Nanobody variants against a Dabb family protein

The target is a Dabb family protein from Eubacteriales, or possibly one domain of it: MMITHVVFFKMKSEALGKTGNENAQELAEKFQKISEKIPGVISTETGHNYNREERFYDMCLNQKFESKEALEKYLVHPLHLKVREFVFQVIDHRIVVDYEFH

The starting nanobody, numbered sequentially along its chain, is: QVQLVETGGGLVQAGGSLRLSCAASGSTSRIFVMGWFRQAPGKEREFVATIAVRTGVTYYADSVKGRFTISRDNGKNMVYLQMHSLKPEDTAIYYCAAFLDFSDDSDGPYAYWGQGTQVTVSS

Here is the predicted structure of the unmutated complex.
């Protein structure tokens, strides 16, 4: 069973001397980059919300993994831990859905 | 509220061995990864080795693979780095790190660092 891992991010309006939009773009690039290096990641798609009202989340990460084990290894991978540190500096909130697919 | 204390650093000749230890105390139930990072003068802190608490999955930097072994004693909240075949380029301050799992509305911190222990490898 393959896994889809979906994350929605609400960005801080400003962090690390950059706007929320600039940080969202950098975050998307960081996820794309580590996905190329970590085994078991089938695909990584990022999307930026064109709706910019306060009630909307800012960005979506949609990733597919070969298995639950592949997702578990990804989450603890040192490259992901580094991106995770950036995430905590630049976001207000996130929500996550993981589901199996064929 | 996690405290990390490293021990075992010191001066060693090239080709030698050292064993670093890290004791975690405090609110340790949320720790999902522990590991070792190092920082040489004028360089960024870099990944050395990590171990996943639940699964025991390990990762190593390419520069240390085959020479270093990370292990954990679950009963004592201890993590170890066994270093063999040490090289002068391994000289650095070695830091223990603990990464905490997300709690839904938690505002962090999500990582804790020890004070570091110096490892010096002479040629």
């Amino acid at each position: 069973m393959m896994i889809t891992h979906v994350v929605f991010f609400k960005m801080k309006s400003e962090a690390l001397g950059k706007t929320g939009n600039e940080n969202a773009q950098e975050l998307a690039e960081k996820f794309q980059k580590i996905s190329e290096k970590i085994p078991g990641v089938i695909s990584t798609e990022t999307g930026h919300n064109y709706n910019r009202e306060e009630r909307f989340y800012d960005m979506c990460l949609n990733q597919k993994f070969e298995s639950k084990e592949a997702l578990e290894k990804y989450l603890v991978h040192p490259l992901h831990l580094k991106v995770r540190e950036f995430v905590f500096q630049v976001i207000d909130h996130r929500i996550v859905v993981d589901y199996e697919f064929h | 509220q996690v405290q990390l204390v490293e021990t075992g650093g010191g001066l060693v000749q090239a080709g030698g061995s050292l064993r670093l230890s890290c004791a975690a105390s405090g609110s340790t139930s949320r720790i999902f990864v522990m590991g070792w990072f190092r920082q040489a003068p004028g360089k960024e802190r870099e990944f050395v080795a990590t171990i996943a608490v639940r699964t025991g999955v390990t990762y190593y930097a390419d520069s240390v693979k085959g020479r270093f072994t990370i292990s954990r004693d679950n009963g004592k909240n201890m993590v170890y780095l066994q270093m063999h075949s040490l090289k002068p380029e391994d000289t650095a301050i070695y830091y223990c790190a603990a990464f905490l799992d997300f709690s839904d509305d938690s505002d962090g911190p999500y990582a804790y660092w020890g004070q570091g222990t110096q490892v010096t490898v002479s040629s």

All structures and binding outcomes here are computed predictions, not laboratory measurements.

Q: In the nanobody's CDR2, T50 grazes target V76, P78 and L81, and R54 forms a salt bridge with target E72. What is the expected outcome of T50->Q with R54->H?

A: Probably much weaker binding, so the starting design remains the parent. Q50 hydrogen-bonds to the target's V76 backbone, but H54 makes no lasting contact. The lost salt bridge or the longer glutamine could be responsible.

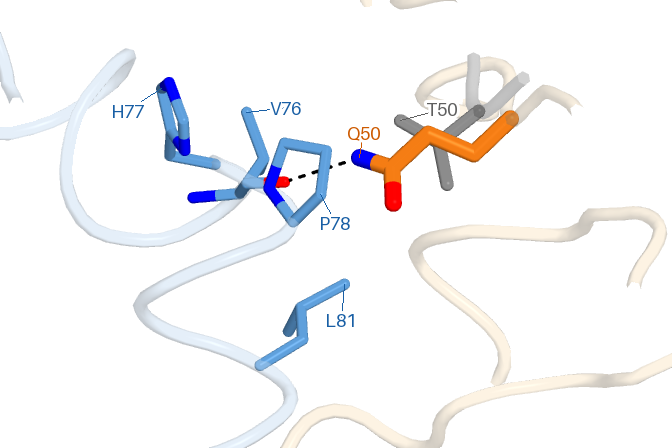
T50->Q near target V76, P78 and L81, with the old side chain gray, the new one orange and target residues blue. Here and below, any dashes link polar atoms that lie close in one sampled model; the text counts only contacts that most of the models share.

Q: L100 in CDR3 hydrogen-bonds through its backbone to target R84. Which way does L100->I shift affinity?

A: Neither way; predicted affinity is about the same, and the parent stays. I100 keeps the bond, which needs no particular side chain.

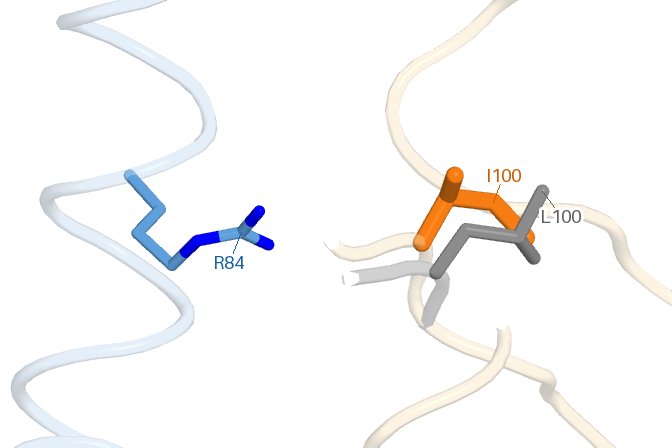
L100->I beside target R84.

Q: In CDR3, F102 rests against target F88 and R94, while Y110 touches F88 and makes a backbone hydrogen bond to R84. Is the target bound less tightly after F102->Y with Y110->K?

A: No, about as tightly in the model, so neither is kept. Both new residues preserve those contacts, suggesting that lysine's hydrocarbon stem can stand in for a ring against F88.

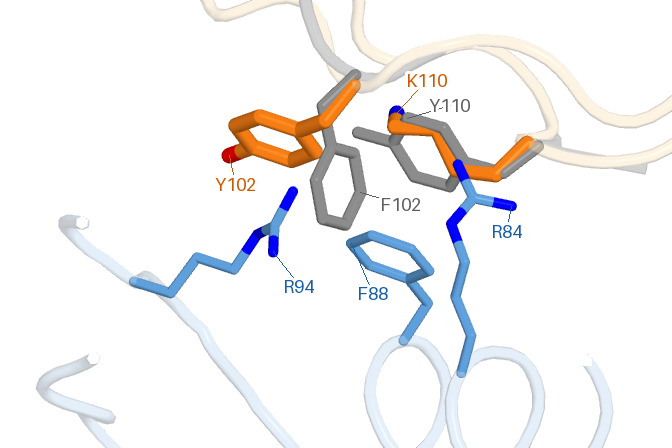
F102->Y and Y110->K with target R84, F88 and R94.

Q: F99 in CDR3 packs against target L81. Is it true that F99->K impairs recognition?

A: True; predicted recognition suffers greatly, and the variant is dropped. The model cannot place it confidently on the target. A charged side chain is probably a poor partner for the greasy leucine.

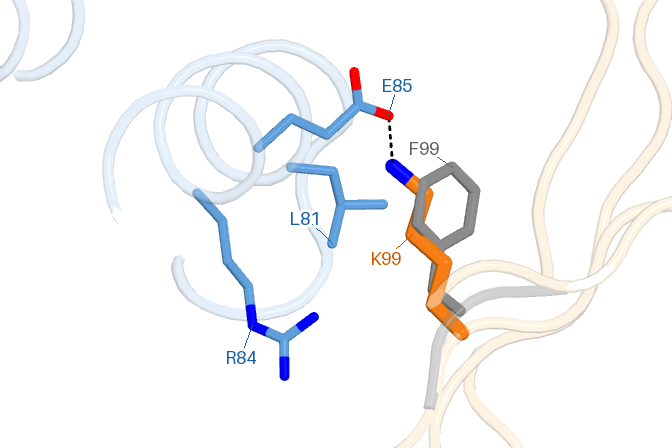
F99->K near target L81, R84 and E85.

Q: In CDR2, V57 touches target K73, while Y59 hydrogen-bonds to the K73 backbone and covers V76, H77 and P78. With V57->I and Y59->G, is binding predicted to drop?

A: Yes, steeply, and the parent stays. I57 reaches target E72 as well as K73, but G59 holds no steady contact. Removing the broad ring is the likelier cause, though the pair leaves that open.

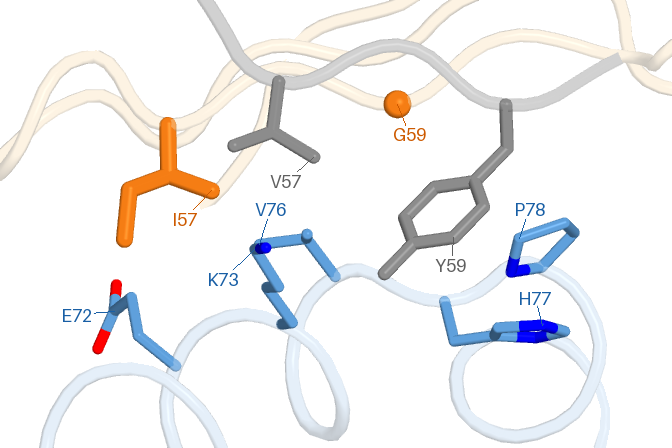
V57->I and Y59->G with target E72, K73, V76, H77 and P78.

Q: F102 lies against target F88 and R94, and its CDR3 neighbor A111 scarcely reaches target E85. What is expected of F102->Y with A111->Y?

A: Probably little change in binding, so neither is adopted. Y111 settles against target E85, while Y102 only brushes R84 and R94. The gain and loss may cancel.

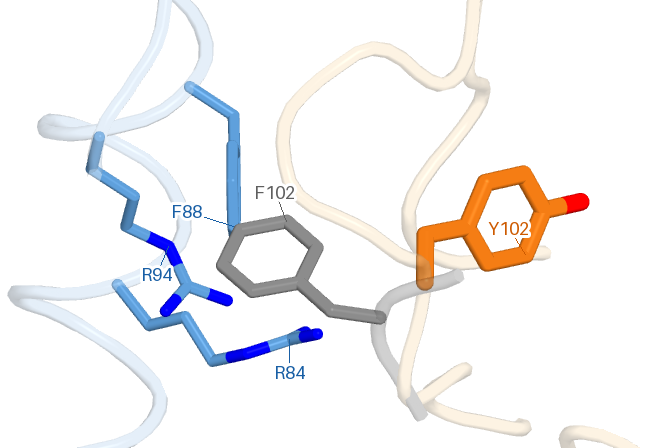
F102->Y near target R84, F88 and R94.

Q: Y110 has a backbone bond to target R84 and leans on F88. In which direction does Y110->L move affinity?

A: Neither; computed affinity is roughly level, and the parent stands. L110 packs against both target residues without the hydrogen bond, so neither that bond nor the ring seems essential.

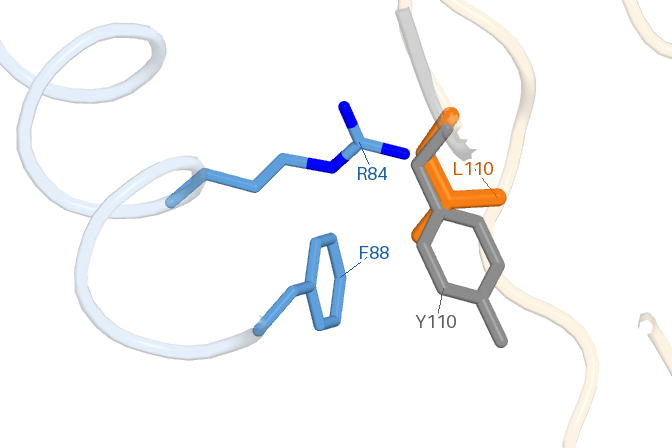
Y110->L beside target R84 and F88.

Q: Does F99->N, which replaces the ring lying on target L81, loosen binding?

A: Yes, predicted binding is looser, and F99 stays. N99 hydrogen-bonds to target R84 but gives up L81. As with lysine, a polar group apparently cannot replace the hydrophobic contact.

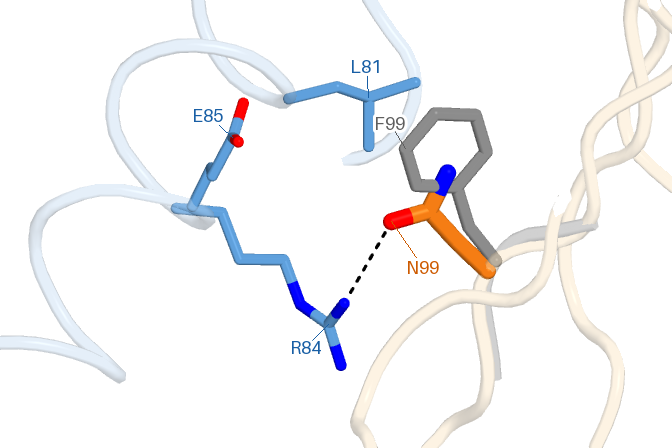
F99->N near target L81, R84 and E85.

Q: Y59 spans target V76, H77 and P78 and bonds to the K73 backbone. True or false: Y59->T impairs recognition?

A: True in the model, so it is set aside. T59 touches only target V76. New polar contacts elsewhere, including a salt bridge from binder D101 to target R84, do not compensate. Threonine is probably too short to cover this surface.

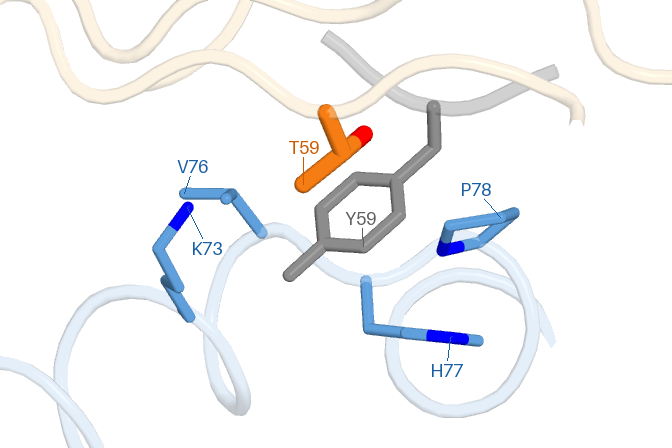
Y59->T with target K73, V76, H77 and P78.

Q: V33 in CDR1 sits against target V76 and L81. Suppose V33->Y is introduced: is binding predicted to fall?

A: Yes, by a large margin, and V33 is retained. Y33 touches target L75 and V76, while binder F32 and A52 come away from V76. The ring seems too bulky, displacing its neighbors.

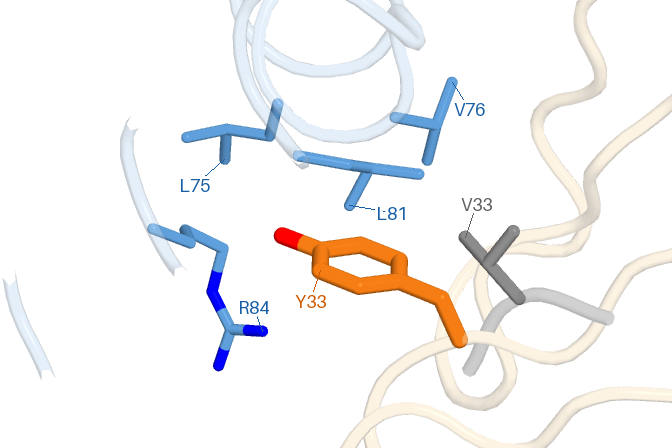
V33->Y among target L75, V76, L81 and R84.

Q: F32 in CDR1 packs against target V76 and R84. What outcome is expected from F32->Y?

A: Probably unchanged binding, and the parent stays. Y32 keeps both contacts and adds a hydrogen bond to target R84, which may merely replace bonds to water.

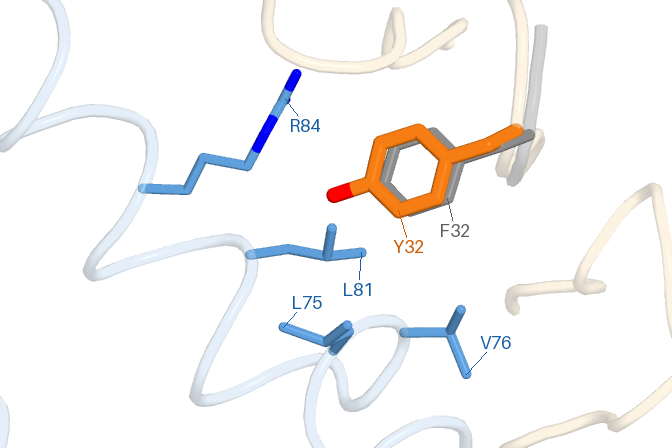
F32->Y among target L75, V76, L81 and R84.

Q: In CDR3, L100 has its backbone bond to target R84, and G108 makes no stable contact. Which way does L100->I with G108->E shift affinity?

A: Upward; affinity likely rises, and this variant becomes the parent. I100 packs against target F88, which E108 only skims. CDR2 also resettles, with binder T50 bonding to the target's V76 backbone and T58 to K73. L100->I alone was neutral, which points to G108->E or the combination, though E108's own contact explains little.

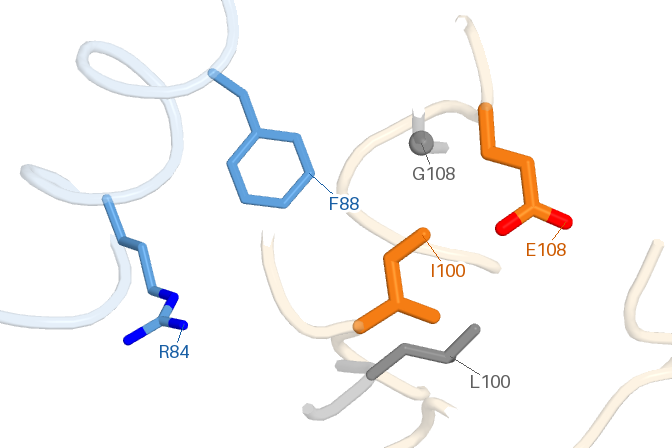
L100->I and G108->E near target R84 and F88.

Q: I100 now rests on target F88. Is the target held less tightly after I100->Y?

A: Yes, less tightly by prediction, so I100 stays. Y100 makes the backbone bond to target R84 but leaves F88, and CDR2 reverts toward its earlier contacts. An aliphatic side chain seems to fit better than a large ring.

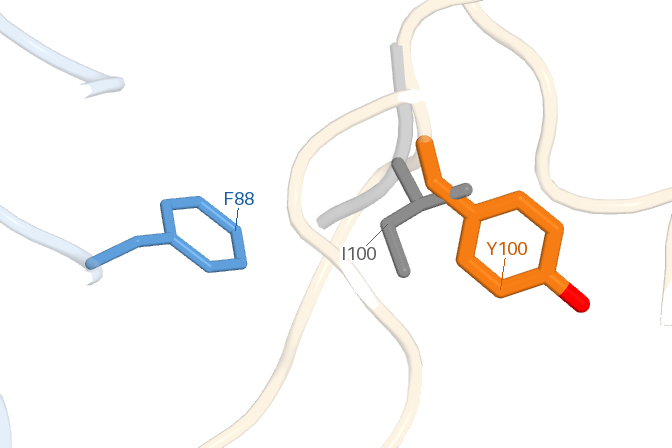
I100->Y beside target F88.

Q: T50 hydrogen-bonds to the target's V76 backbone, and E108 skims F88. Is it true that T50->E with E108->V impairs recognition?

A: True, predicted recognition declines, and both are discarded. E50 lies against target P78 without the hydrogen bond, and V108 still hardly touches F88. A charge beside proline may be costly, but either substitution could be to blame.

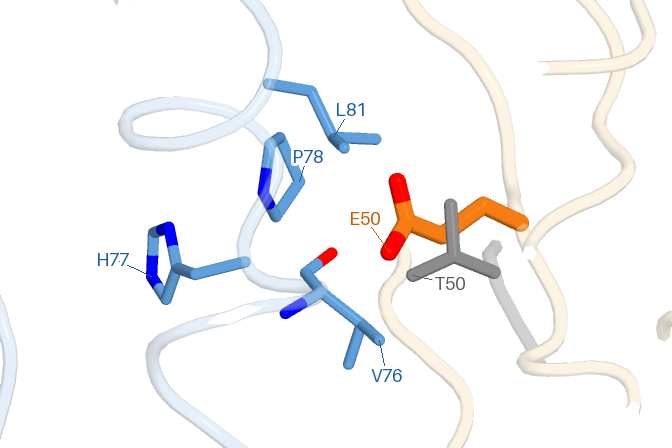
T50->E near target V76, H77, P78 and L81.

Q: In this parent, Y59 hydrogen-bonds to target H77 and packs against H77 and P78. Is binding predicted to drop with Y59->G alone?

A: Yes, it is predicted to drop, and Y59 stays. G59 barely reaches target V76, and binder I100 loses target F88. Together with the threonine result, this suggests the site needs a large side chain.

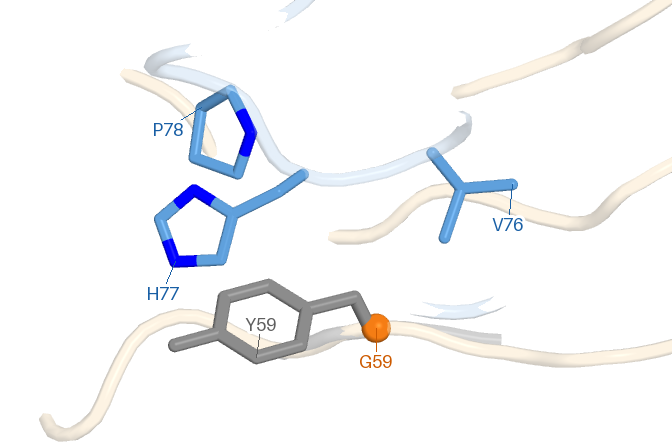
Y59->G with target V76, H77 and P78.

Q: A52 in CDR2 makes only faint contact with target V76. What is the expected outcome of A52->L?

A: Probably improved binding, and this becomes the parent. L52 packs against target E72 and V76, while binder F32 moves from target L81 to L75. Leucine likely fills space that alanine leaves empty.

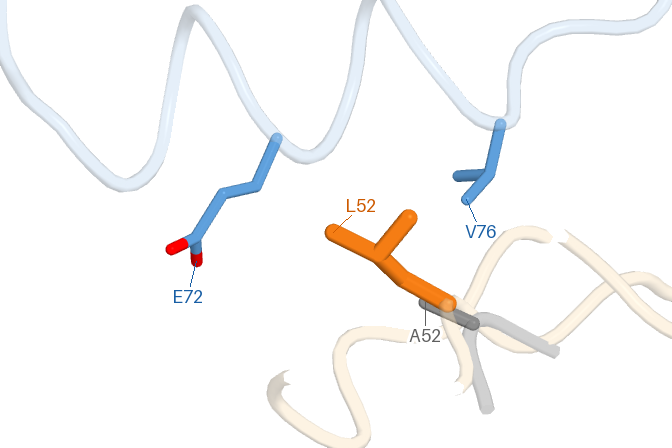
A52->L beside target E72 and V76.

Q: With L52 against target E72 and V76, in which direction does L52->W move affinity?

A: Downward; predicted affinity falls sharply, so L52 stays. W52 also reaches target L75, but binder V33 loses target L81 and binder T55 loses target E72. Tryptophan probably overfills the space and pushes the surfaces apart.

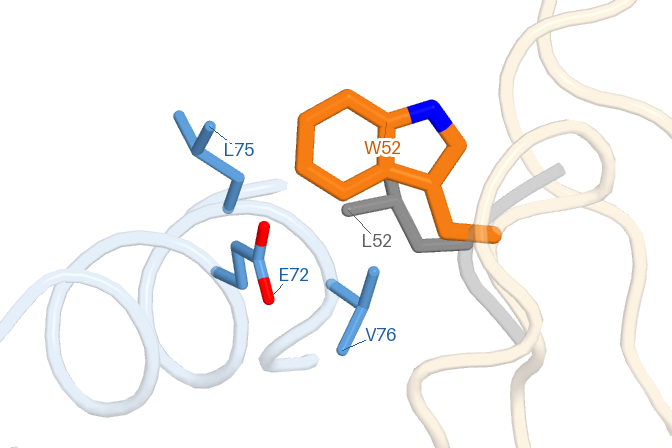
L52->W with target E72, L75 and V76.

Q: T50 bonds to the target's V76 backbone. Does T50->Q on its own loosen binding?

A: Yes, predicted binding is far looser, and T50 stays. No reliable pose emerges. Every variant with a longer residue here has fared worse, suggesting tight quarters. This substitution could account for the earlier result with R54->H, leaving the salt bridge's value unknown.

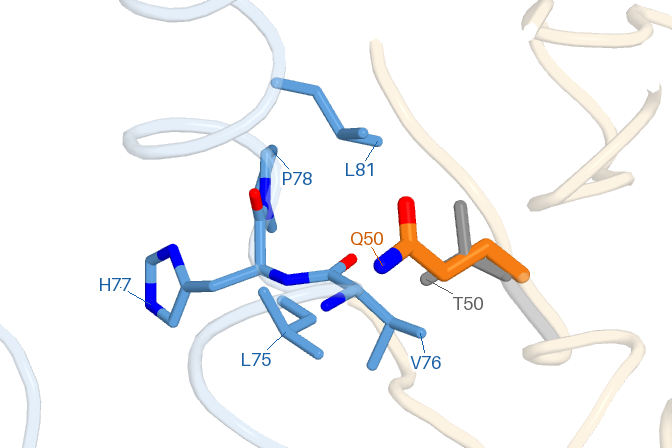
T50->Q, laid onto the parent's pose, near target V76, H77, P78 and L81.

Q: Y110 now bonds to the target's L81 backbone and packs against R84, E85 and F88. True or false: Y110->S impairs recognition?

A: False; recognition is predicted to improve, and the variant becomes the parent. S110 touches only target F88, and binder D101 loses a salt bridge to target R84, so the contacts do not explain the gain. Lysine and leucine were tolerated in the starting design, which also suggests the ring is dispensable.

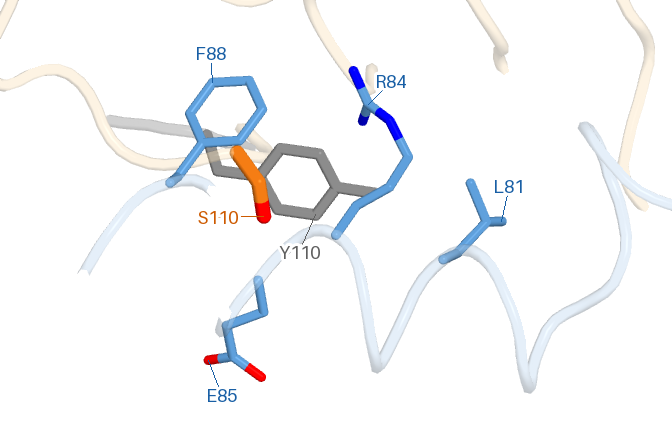
Y110->S near target L81, R84, E85 and F88.

The best design overall carries A52->L, L100->I, G108->E and Y110->S. It has a confidently modelled interface and is predicted to bind far better than the start: QVQLVETGGGLVQAGGSLRLSCAASGSTSRIFVMGWFRQAPGKEREFVATILVRTGVTYYADSVKGRFTISRDNGKNMVYLQMHSLKPEDTAIYYCAAFIDFSDDSDEPSAYWGQGTQVTVSS

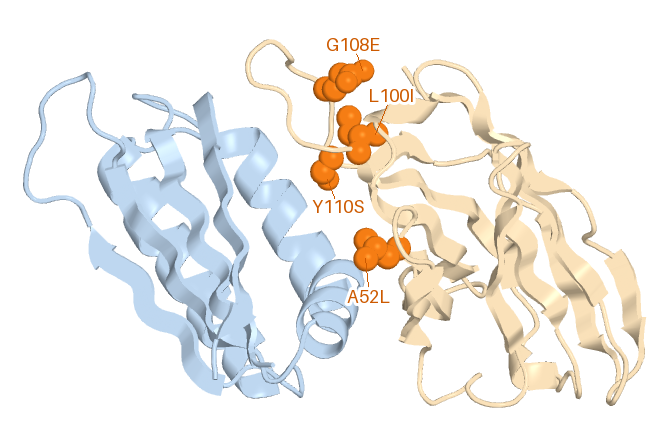
The final complex, with the target pale blue, the nanobody pale orange and the side chains that differ from the start as orange spheres.

The predictions favor close, largely hydrophobic packing along the target's helical stretch from E72 to F88. Around target V76, size matters: the binder does best with a compact V33, a medium-sized L52 and a short T50 that bonds to the backbone. Target H77 and P78 favor the broad ring of binder Y59, and target L81 favors the nonpolar F99. Target F88 is met by an aliphatic I100, by F102 and by a small S110, with E108 carried along for reasons that remain unclear.

At the edges, binder R54 pairs with target E72, and binder F102 and D104 reach the target's strand around H93 and R94, though none was tested alone. Binder position 32 accepts either phenylalanine or tyrosine beside target R84.

The predictions argue against large rings at binder positions 33, 52 and 100, longer side chains at 50, small ones at 59, and polar or charged ones at 99. Here, an extra hydrogen bond is a poorer guide to predicted binding than a side chain that fits its space.